Biochemist: Our target is a TetR family transcriptional regulator from Bacillales, and the design is a 67-residue minibinder.

Target: MPLTTFFNLPNEKRTIILEGSIAEFAEHGYEKASISSIIKRVGIPRGSFYQYFEDKLDLYKYVIEQIGFKKHEYTKNAYQISSNITFIDIVKNLFIGGVQFYRLHPDMAKIATNFILNSDQELKKMVLGDGHDKSFEFFHPLINECKEKGEIDKRLGNETIILLIESLNVSFVQYFIEKSGSDYFDDHLFSLTEEIILFLEKGLSIPNTGKGI

Starting binder: MSIVEELKEEFEELKKNGANSIDEMIELIEILEELEKKVDEDDDEYSALYELRDAVMEFPTSIFFSI

In silico complex, binder last:
């Protein structure tokens, strides 16, 4: 976590430090990124860095948290449960919001995807804490409410549903990062998203009542 | 009960509400940041506020990287 000295900085200076750090981590990843390169990009003395952050891990944790909050700006409306919004609508809005985040913030998306796919379990634990149960705590009430509405087949365990959605999202984001900047990517982005949502809808929904199951 | 203990209880209640509480967790982080500015860094209360802010920040972050 950043030290209180960092939060006392003017917003402009905090933004410059964050942007320079994002550039370094996007280019090199966590292991190869260096404090020396970050302070040079940002234009601060090394001593000033240690007034703001304990080490590279402390900075990286802050960067990951800020990327998460930026992604939340694109997905937060998906969490607004109402009588007119189904579980599938929520999942669709999460995926679309993630794609919009990726397109508008490619360096942040590169860091996020590299963190999810390529970080060892020790680094993930140091940054996110004991984070596996947090996804379950977040989604468990939502899925239960949707099951009570009859939107989700009750034979599917909540842990199974969460695992599938998380796994598809990670694979989806990775696919679009690898295809980024090609005409294929831009032409197929929406249709691929719709096909993934159709797959989830067919798998999660209650089967035709009294027919074949 | 101390302000730290009250805010810890608020965080525990927010965790139970899942998706509906993410914006309140962000607001709680802002409250904790402001409280930390007002407390001597050598005080046990500062360390408790710092640790709570760290825990509150980790929770939504873990969720955003799971979906």
């Amino acid at each position: 976590m950043p030290l209180t000295t960092f939060f006392n900085l003017p917003n402009e200076k905090r933004t410059i430090i964050l942007e320079g750090s994002i550039a370094e981590f996007a280019e090199h990843g966590y292991e190869k990124a260096s404090i020396s390169s970050i302070i040079k990009r940002v234009g601060i003395p090394r001593g000033s860095f240690y007034q703001y952050f304990e080490d590279k891990l402390d900075l990286y944790k802050y960067v990951i948290e800020q990327i998460g909050f930026k992604k939340h700006e694109y997905t937060k409306n998906a969490y607004q449960i109402s009588s007119n919004i189904t579980f599938i609508d929520i999942v669709k809005n999460l995926f679309i919001g993630g794609v919009q985040f990726y397109r508008l913030h490619p360096d942040m998306a590169k860091i996020a995807t590299n963190f999810i796919l390529n970080s060892d379990q020790e680094l993930k634990k140091m940054v996110l804490g004991d984070g596996h149960d947090k996804s379950f705590e977040f989604f468990h009430p939502l899925i239960n409410e949707c099951k009570e509405k009859g939107e989700i087949d009750k034979r599917l365990g909540n842990e199974t549903i969460i695992l599938l959605i998380e796994s598809l999202n990670v694979s989806f984001v990775q696919y679009f990062i690898e295809k980024s900047g090609s005409d294929y990517f831009d032409d197929h982005l929406f249709s691929l998203t719709e096909e993934i949502i159709l797959f989830l809808e067919k798998g999660l929904s209650i089967p035709n009542t009294g027919k074949g199951i | 009960m101390s302000i730290v203990e009250e805010l810890k209880e608020e965080f525990e209640e927010l965790k139970k509400n899942g998706a509906n509480s993410i914006d309140e967790m962000i607001e709680l982080i802002e409250i904790l940041e402001e409280l930390e500015k007002k407390v001597d860094e050598d005080d046990d209360e500062y360390s408790a506020l710092y640790e709570l802010r760290d825990a509150v920040m980790e929770f939504p972050t873990s969720i955003f990287f799971s979906i």

What is the site like?

Structural biologist: It is mostly helical, with aromatic and aliphatic side chains among charged ones. All structures and outcomes here are computed predictions, not measurements.

Biochemist: Is predicted binding better after the binder mutations R53K/M57E, or not?

Structural biologist: Not better; about unchanged, so the start remains our reference. R53 hydrogen-bonds to the backbone of target P2 and rests against F7, whereas lysine only grazes them. E57 keeps methionine's contacts with target M1 and E65, though it brings like charges together.

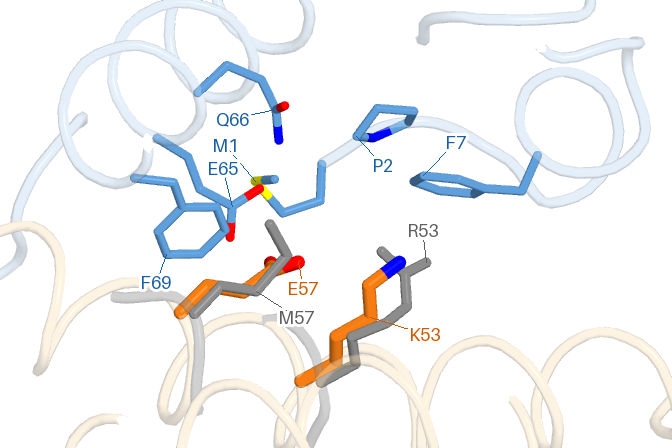
R53K/M57E near target M1, P2, F7 and E65, with old side chains gray, new ones orange and target residues blue. Throughout, dashed lines are the polar contacts of just the one model drawn; the discussion ignores those that don't recur across predictions.

Biochemist: Is K37N/R53M predicted to bind better, worse or the same as the reference?

Structural biologist: Worse, with no reliable pose. K37 only brushes the target, so losing R53's hydrogen bond is a tempting explanation, but lysine loses that too. Removing positive charge may matter more.

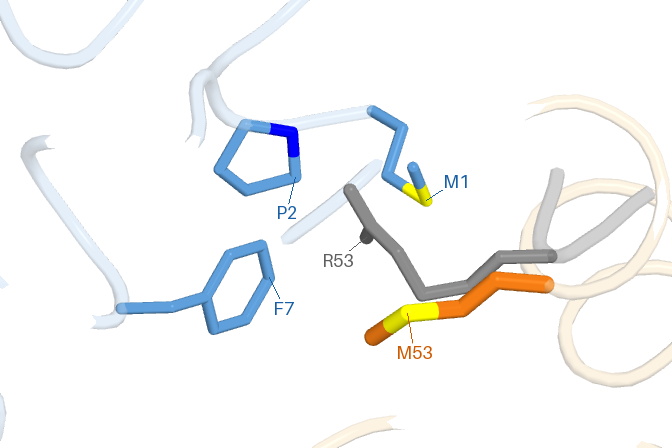
R53M beside target M1, P2 and F7.

Biochemist: Would swapping the reference for F65N/I67D improve predicted binding?

Structural biologist: No, a large setback, and the binder's placement becomes uncertain. F65 nestles among target I64, I67, G68, A112, F115 and I116, while binder I67 meets target Y79, L94 and F139. An amide and a carboxylate probably suit these greasy surroundings poorly.

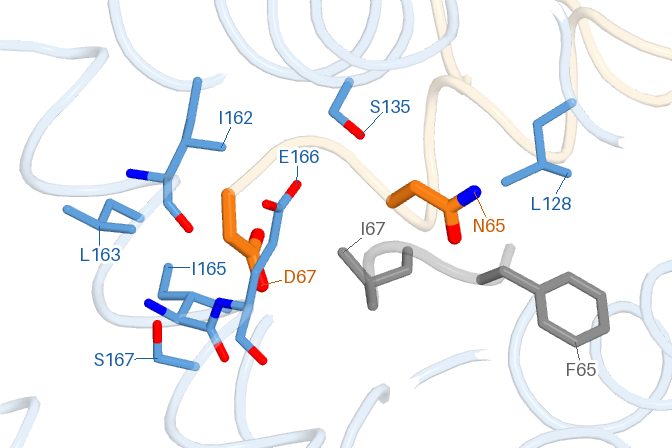
F65N/I67D laid onto the reference pose, near target L128, S135 and E166.

Biochemist: Is binding expected to improve after Y46Q/S66T?

Structural biologist: No, it's worse. Y46 hydrogen-bonds to target T4, and S66 to target S135. Both replacements keep the contact but lose the bond, perhaps because their polar groups sit differently.

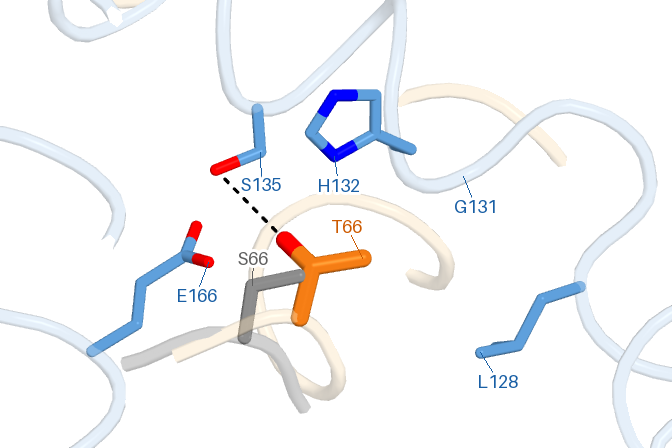
S66T near target H132, S135 and E166.

Biochemist: Is I22A/F59L better, worse or the same in the predictions?

Structural biologist: Far worse, without a dependable pose. I22 lies against target H72 and F138, and F59 against target K134 and E137. Shrinking both plausibly removes too much packing surface.

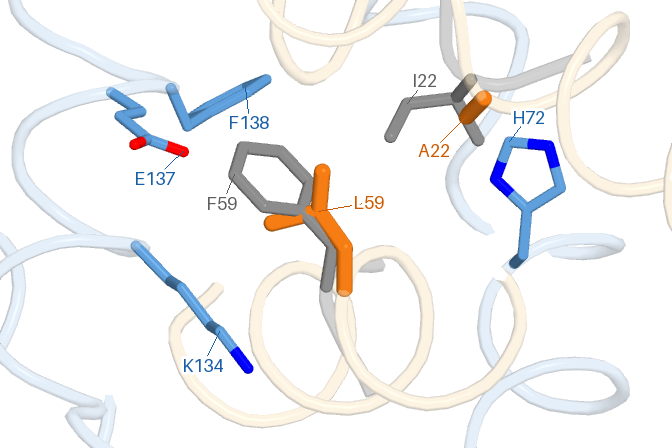
I22A/F59L with target H72, K134, E137 and F138.

Biochemist: Would switching to D54I/F64W improve modelled binding?

Structural biologist: No, a setback, with no trustworthy placement. Isoleucine cannot keep D54's salt bridge to target K61, and tryptophan enlarges a ring resting on target G68, F69 and H72. Either could be responsible.

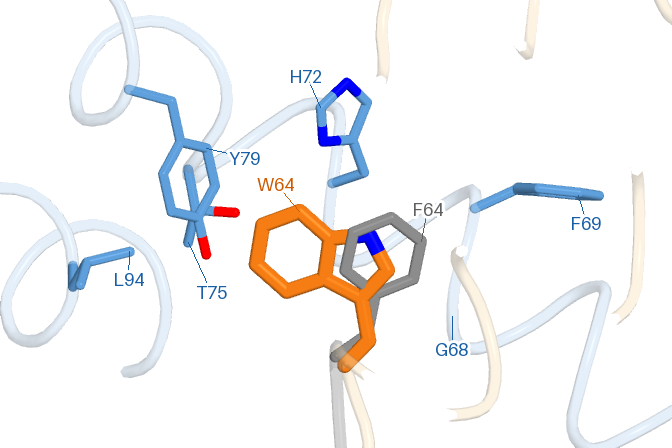
F64W beside target G68, F69 and H72.

Biochemist: Is predicted binding better after E36L/I67T, or not?

Structural biologist: Better, yes, and this becomes the reference. E36 hardly reaches target T4, whereas leucine settles against target M1, a plausible hydrophobic gain. T67 gives up contact with target Y79 but keeps L94, F139 and the backbone hydrogen bonds to K71 and N169. Binder A19 also gains a backbone bond to target F138. Neither mutation can take sole credit.

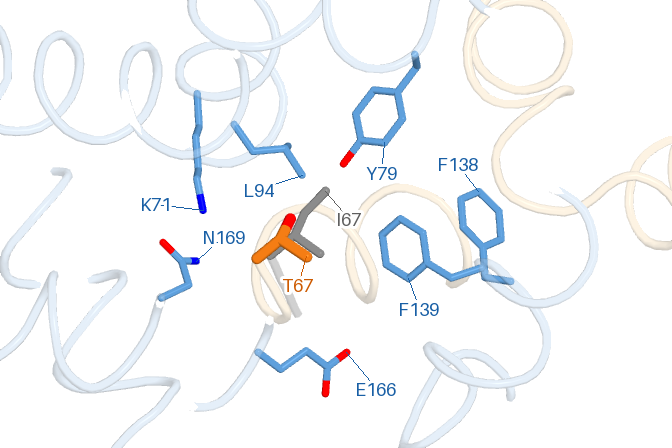
I67T among target K71, Y79, L94, F139 and N169.

Biochemist: Is N17M/D23N expected to bind better, worse or the same?

Structural biologist: Worse. N17 skims target P141, and methionine finds no lasting partner. N23 retains aspartate's hydrogen bond to target H72, although without the charge. Binder Y46 and E58 lose hydrogen bonds elsewhere, but the local contacts explain little.

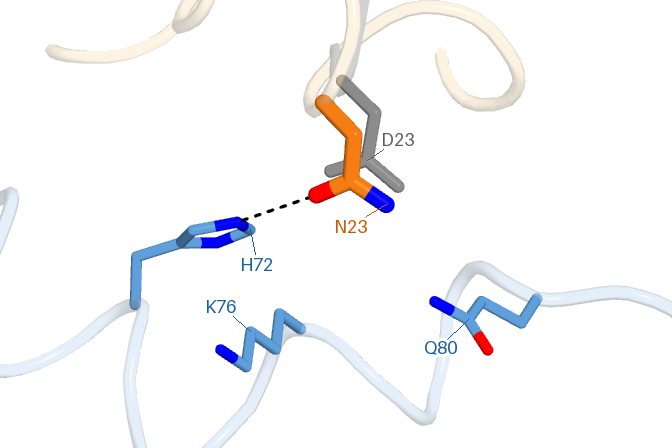
D23N near target H72, K76 and Q80.

Biochemist: Would adopting R53I/T61Y improve the prediction?

Structural biologist: No, a large setback, leaving the pose unresolved. In this reference, R53 forms a salt bridge with target E65, which isoleucine cannot do. T61 touches target L128, where tyrosine may be too bulky.

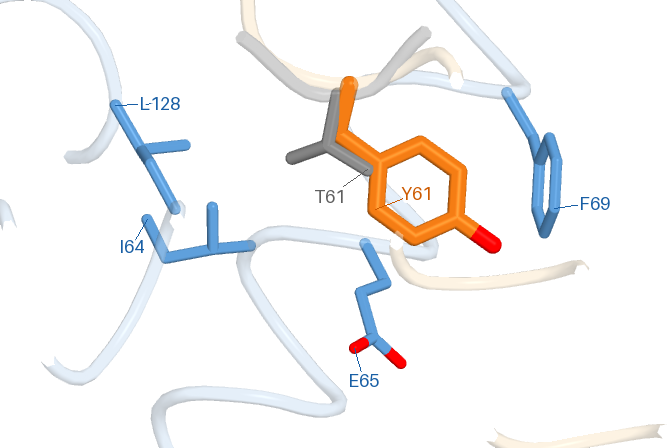
T61Y with target I64, E65, F69 and L128.

Biochemist: Is modelled binding better after A19R/I22F?

Structural biologist: No, it's far worse. R19 gains a salt bridge to target E145 and a hydrogen bond to Y79's backbone, but loses alanine's backbone bond to target F138 and contact with F139. F22 trades target Y79 for H72. The larger side chains may prevent a close fit despite their new contacts.

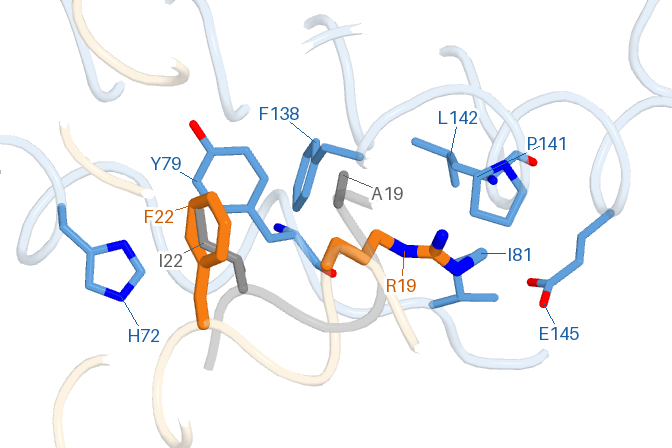
A19R/I22F near target H72, Y79, F138 and E145.

Biochemist: Does Y46Q/E58S come out better, worse or the same for predicted binding?

Structural biologist: About the same, so the reference stays. Q46 loses the hydrogen bond to target T4. S58 bonds to the backbone of target G131 instead of D130 and removes a negative charge near D130, which might compensate.

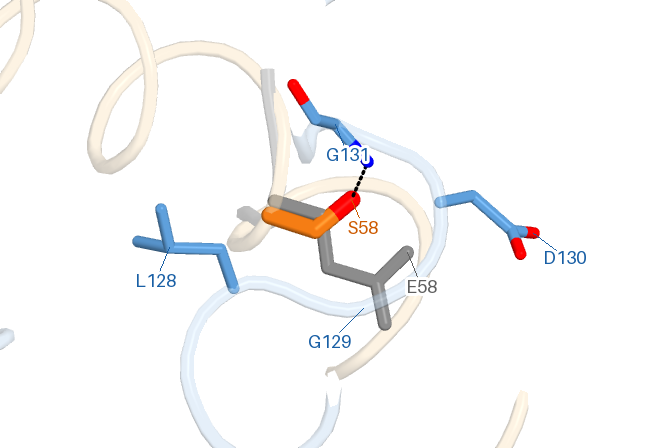
E58S beside target L128, G129, D130 and G131.

Biochemist: Would swapping in E45L/Y50K improve expected binding?

Structural biologist: Yes, an improvement, and both carry forward. Position 45 has no stable target contact either way. Y50 touches target M1 and hydrogen-bonds to its backbone, while lysine scarcely reaches it. The contacts don't explain this gain.

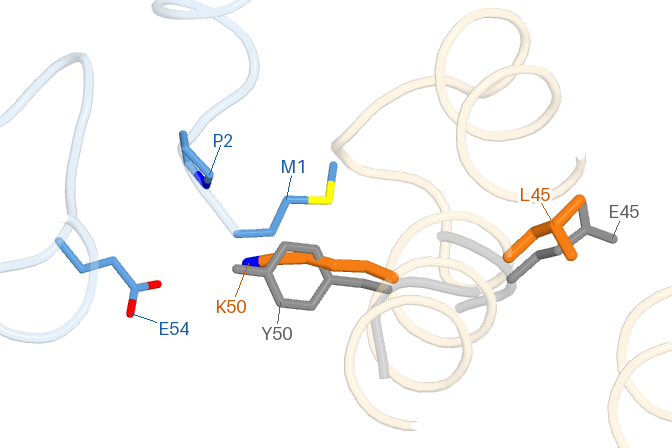
E45L/Y50K with target M1, P2 and E54.

Biochemist: Is computed binding better after M25F/R53Y, or not?

Structural biologist: It's far worse, with no convincing pose. Tyrosine cannot replace R53's salt bridge to target E65. M25 has no persistent target contact, so phenylalanine there might disturb the binder's own packing.

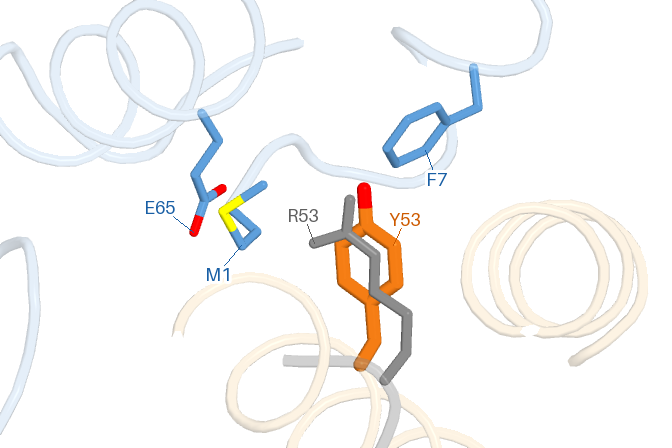
R53Y near target M1, F7 and E65.

Biochemist: Is I22R/S66A predicted to be better, worse or the same?

Structural biologist: Far worse, and the binder cannot be placed reliably. Arginine puts a charge where I22 leans on target Y79, and alanine removes the hydroxyl that bonds to target S135. Both could hurt.

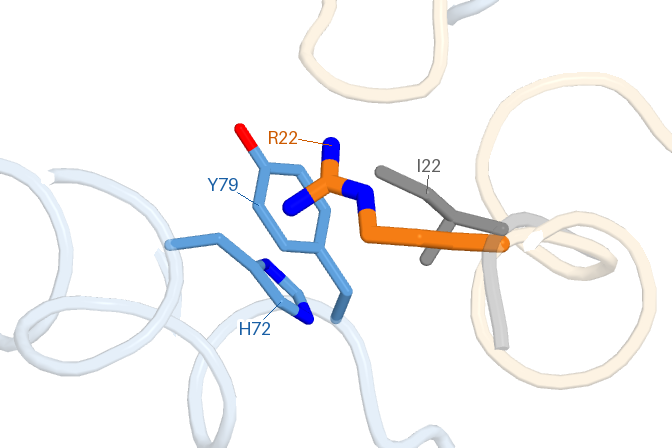
I22R laid onto the reference pose, beside target H72 and Y79.

Biochemist: Would replacing the reference with L36F/S66R improve predicted binding?

Structural biologist: No, a setback. F36 keeps target M1 and adds T4 and F7. R66 still bonds to target S135, adding contact with F136 and a salt bridge to E166. Those gains don't explain the decline, though accommodating the extra bulk may be costly.

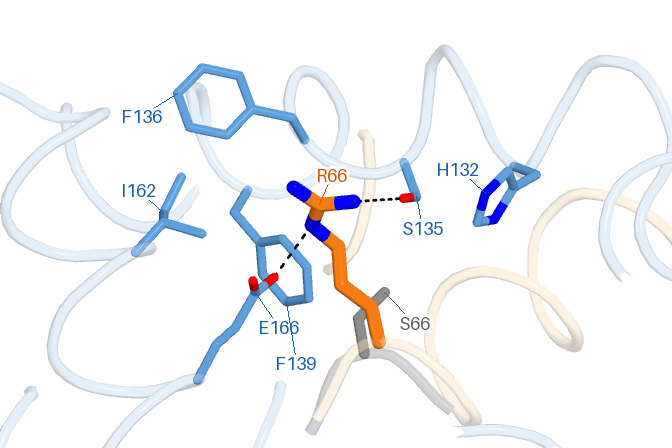
S66R among target S135, F136 and E166.

Biochemist: Is predicted binding better after N20M/F64W, or not?

Structural biologist: Better, yes, and both are kept. M20 loses asparagine's hydrogen bond to target E145 but lies along I81, P141, L142 and E145, a largely nonpolar patch. W64 keeps phenylalanine's contacts and adds a hydrogen bond to target H72. F64W also appears in the losing D54I round, so its partner mutation or the background probably matters.

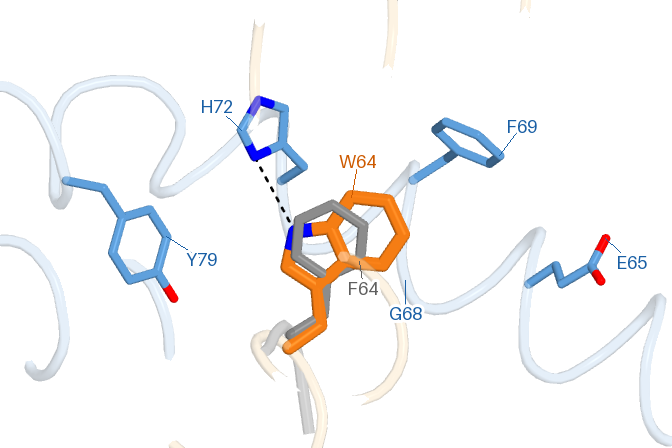
F64W near target G68, F69, H72 and Y79.

Biochemist: Which design is best overall?

Structural biologist: The one carrying N20M/E36L/E45L/Y50K/F64W/I67T. It is predicted to bind far better than the start, with a confidently modelled interface.

Final binder: MSIVEELKEEFEELKKNGAMSIDEMIELIEILEELLKKVDEDDDLYSALKELRDAVMEFPTSIWFST

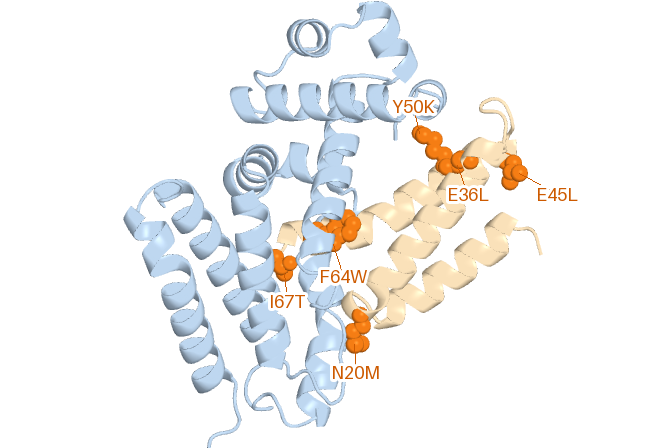
The final complex, with the target pale blue, the binder pale orange and mutated side chains as orange spheres.

Biochemist: So what does this target want from a binder?

Structural biologist: The mutations come in pairs, so individual preferences are inferences. The predictions favor hydrophobic packing: binder F65 in the pocket around target F115, an aromatic at 64 against target F69 and H72, I22 against target Y79, and nonpolar residues at 20 and 36. They also favor a small residue at binder position 19, a positive charge at 53, and D23 and S66 as partners for target H72 and S135. Threonine serves at 61 and 67.

They disfavor pairing a polar residue at 65 with an acid at 67, replacing I22 with something tiny, aromatic or charged, and adding bulk at 19, 61 or 66, even when that brings extra contacts.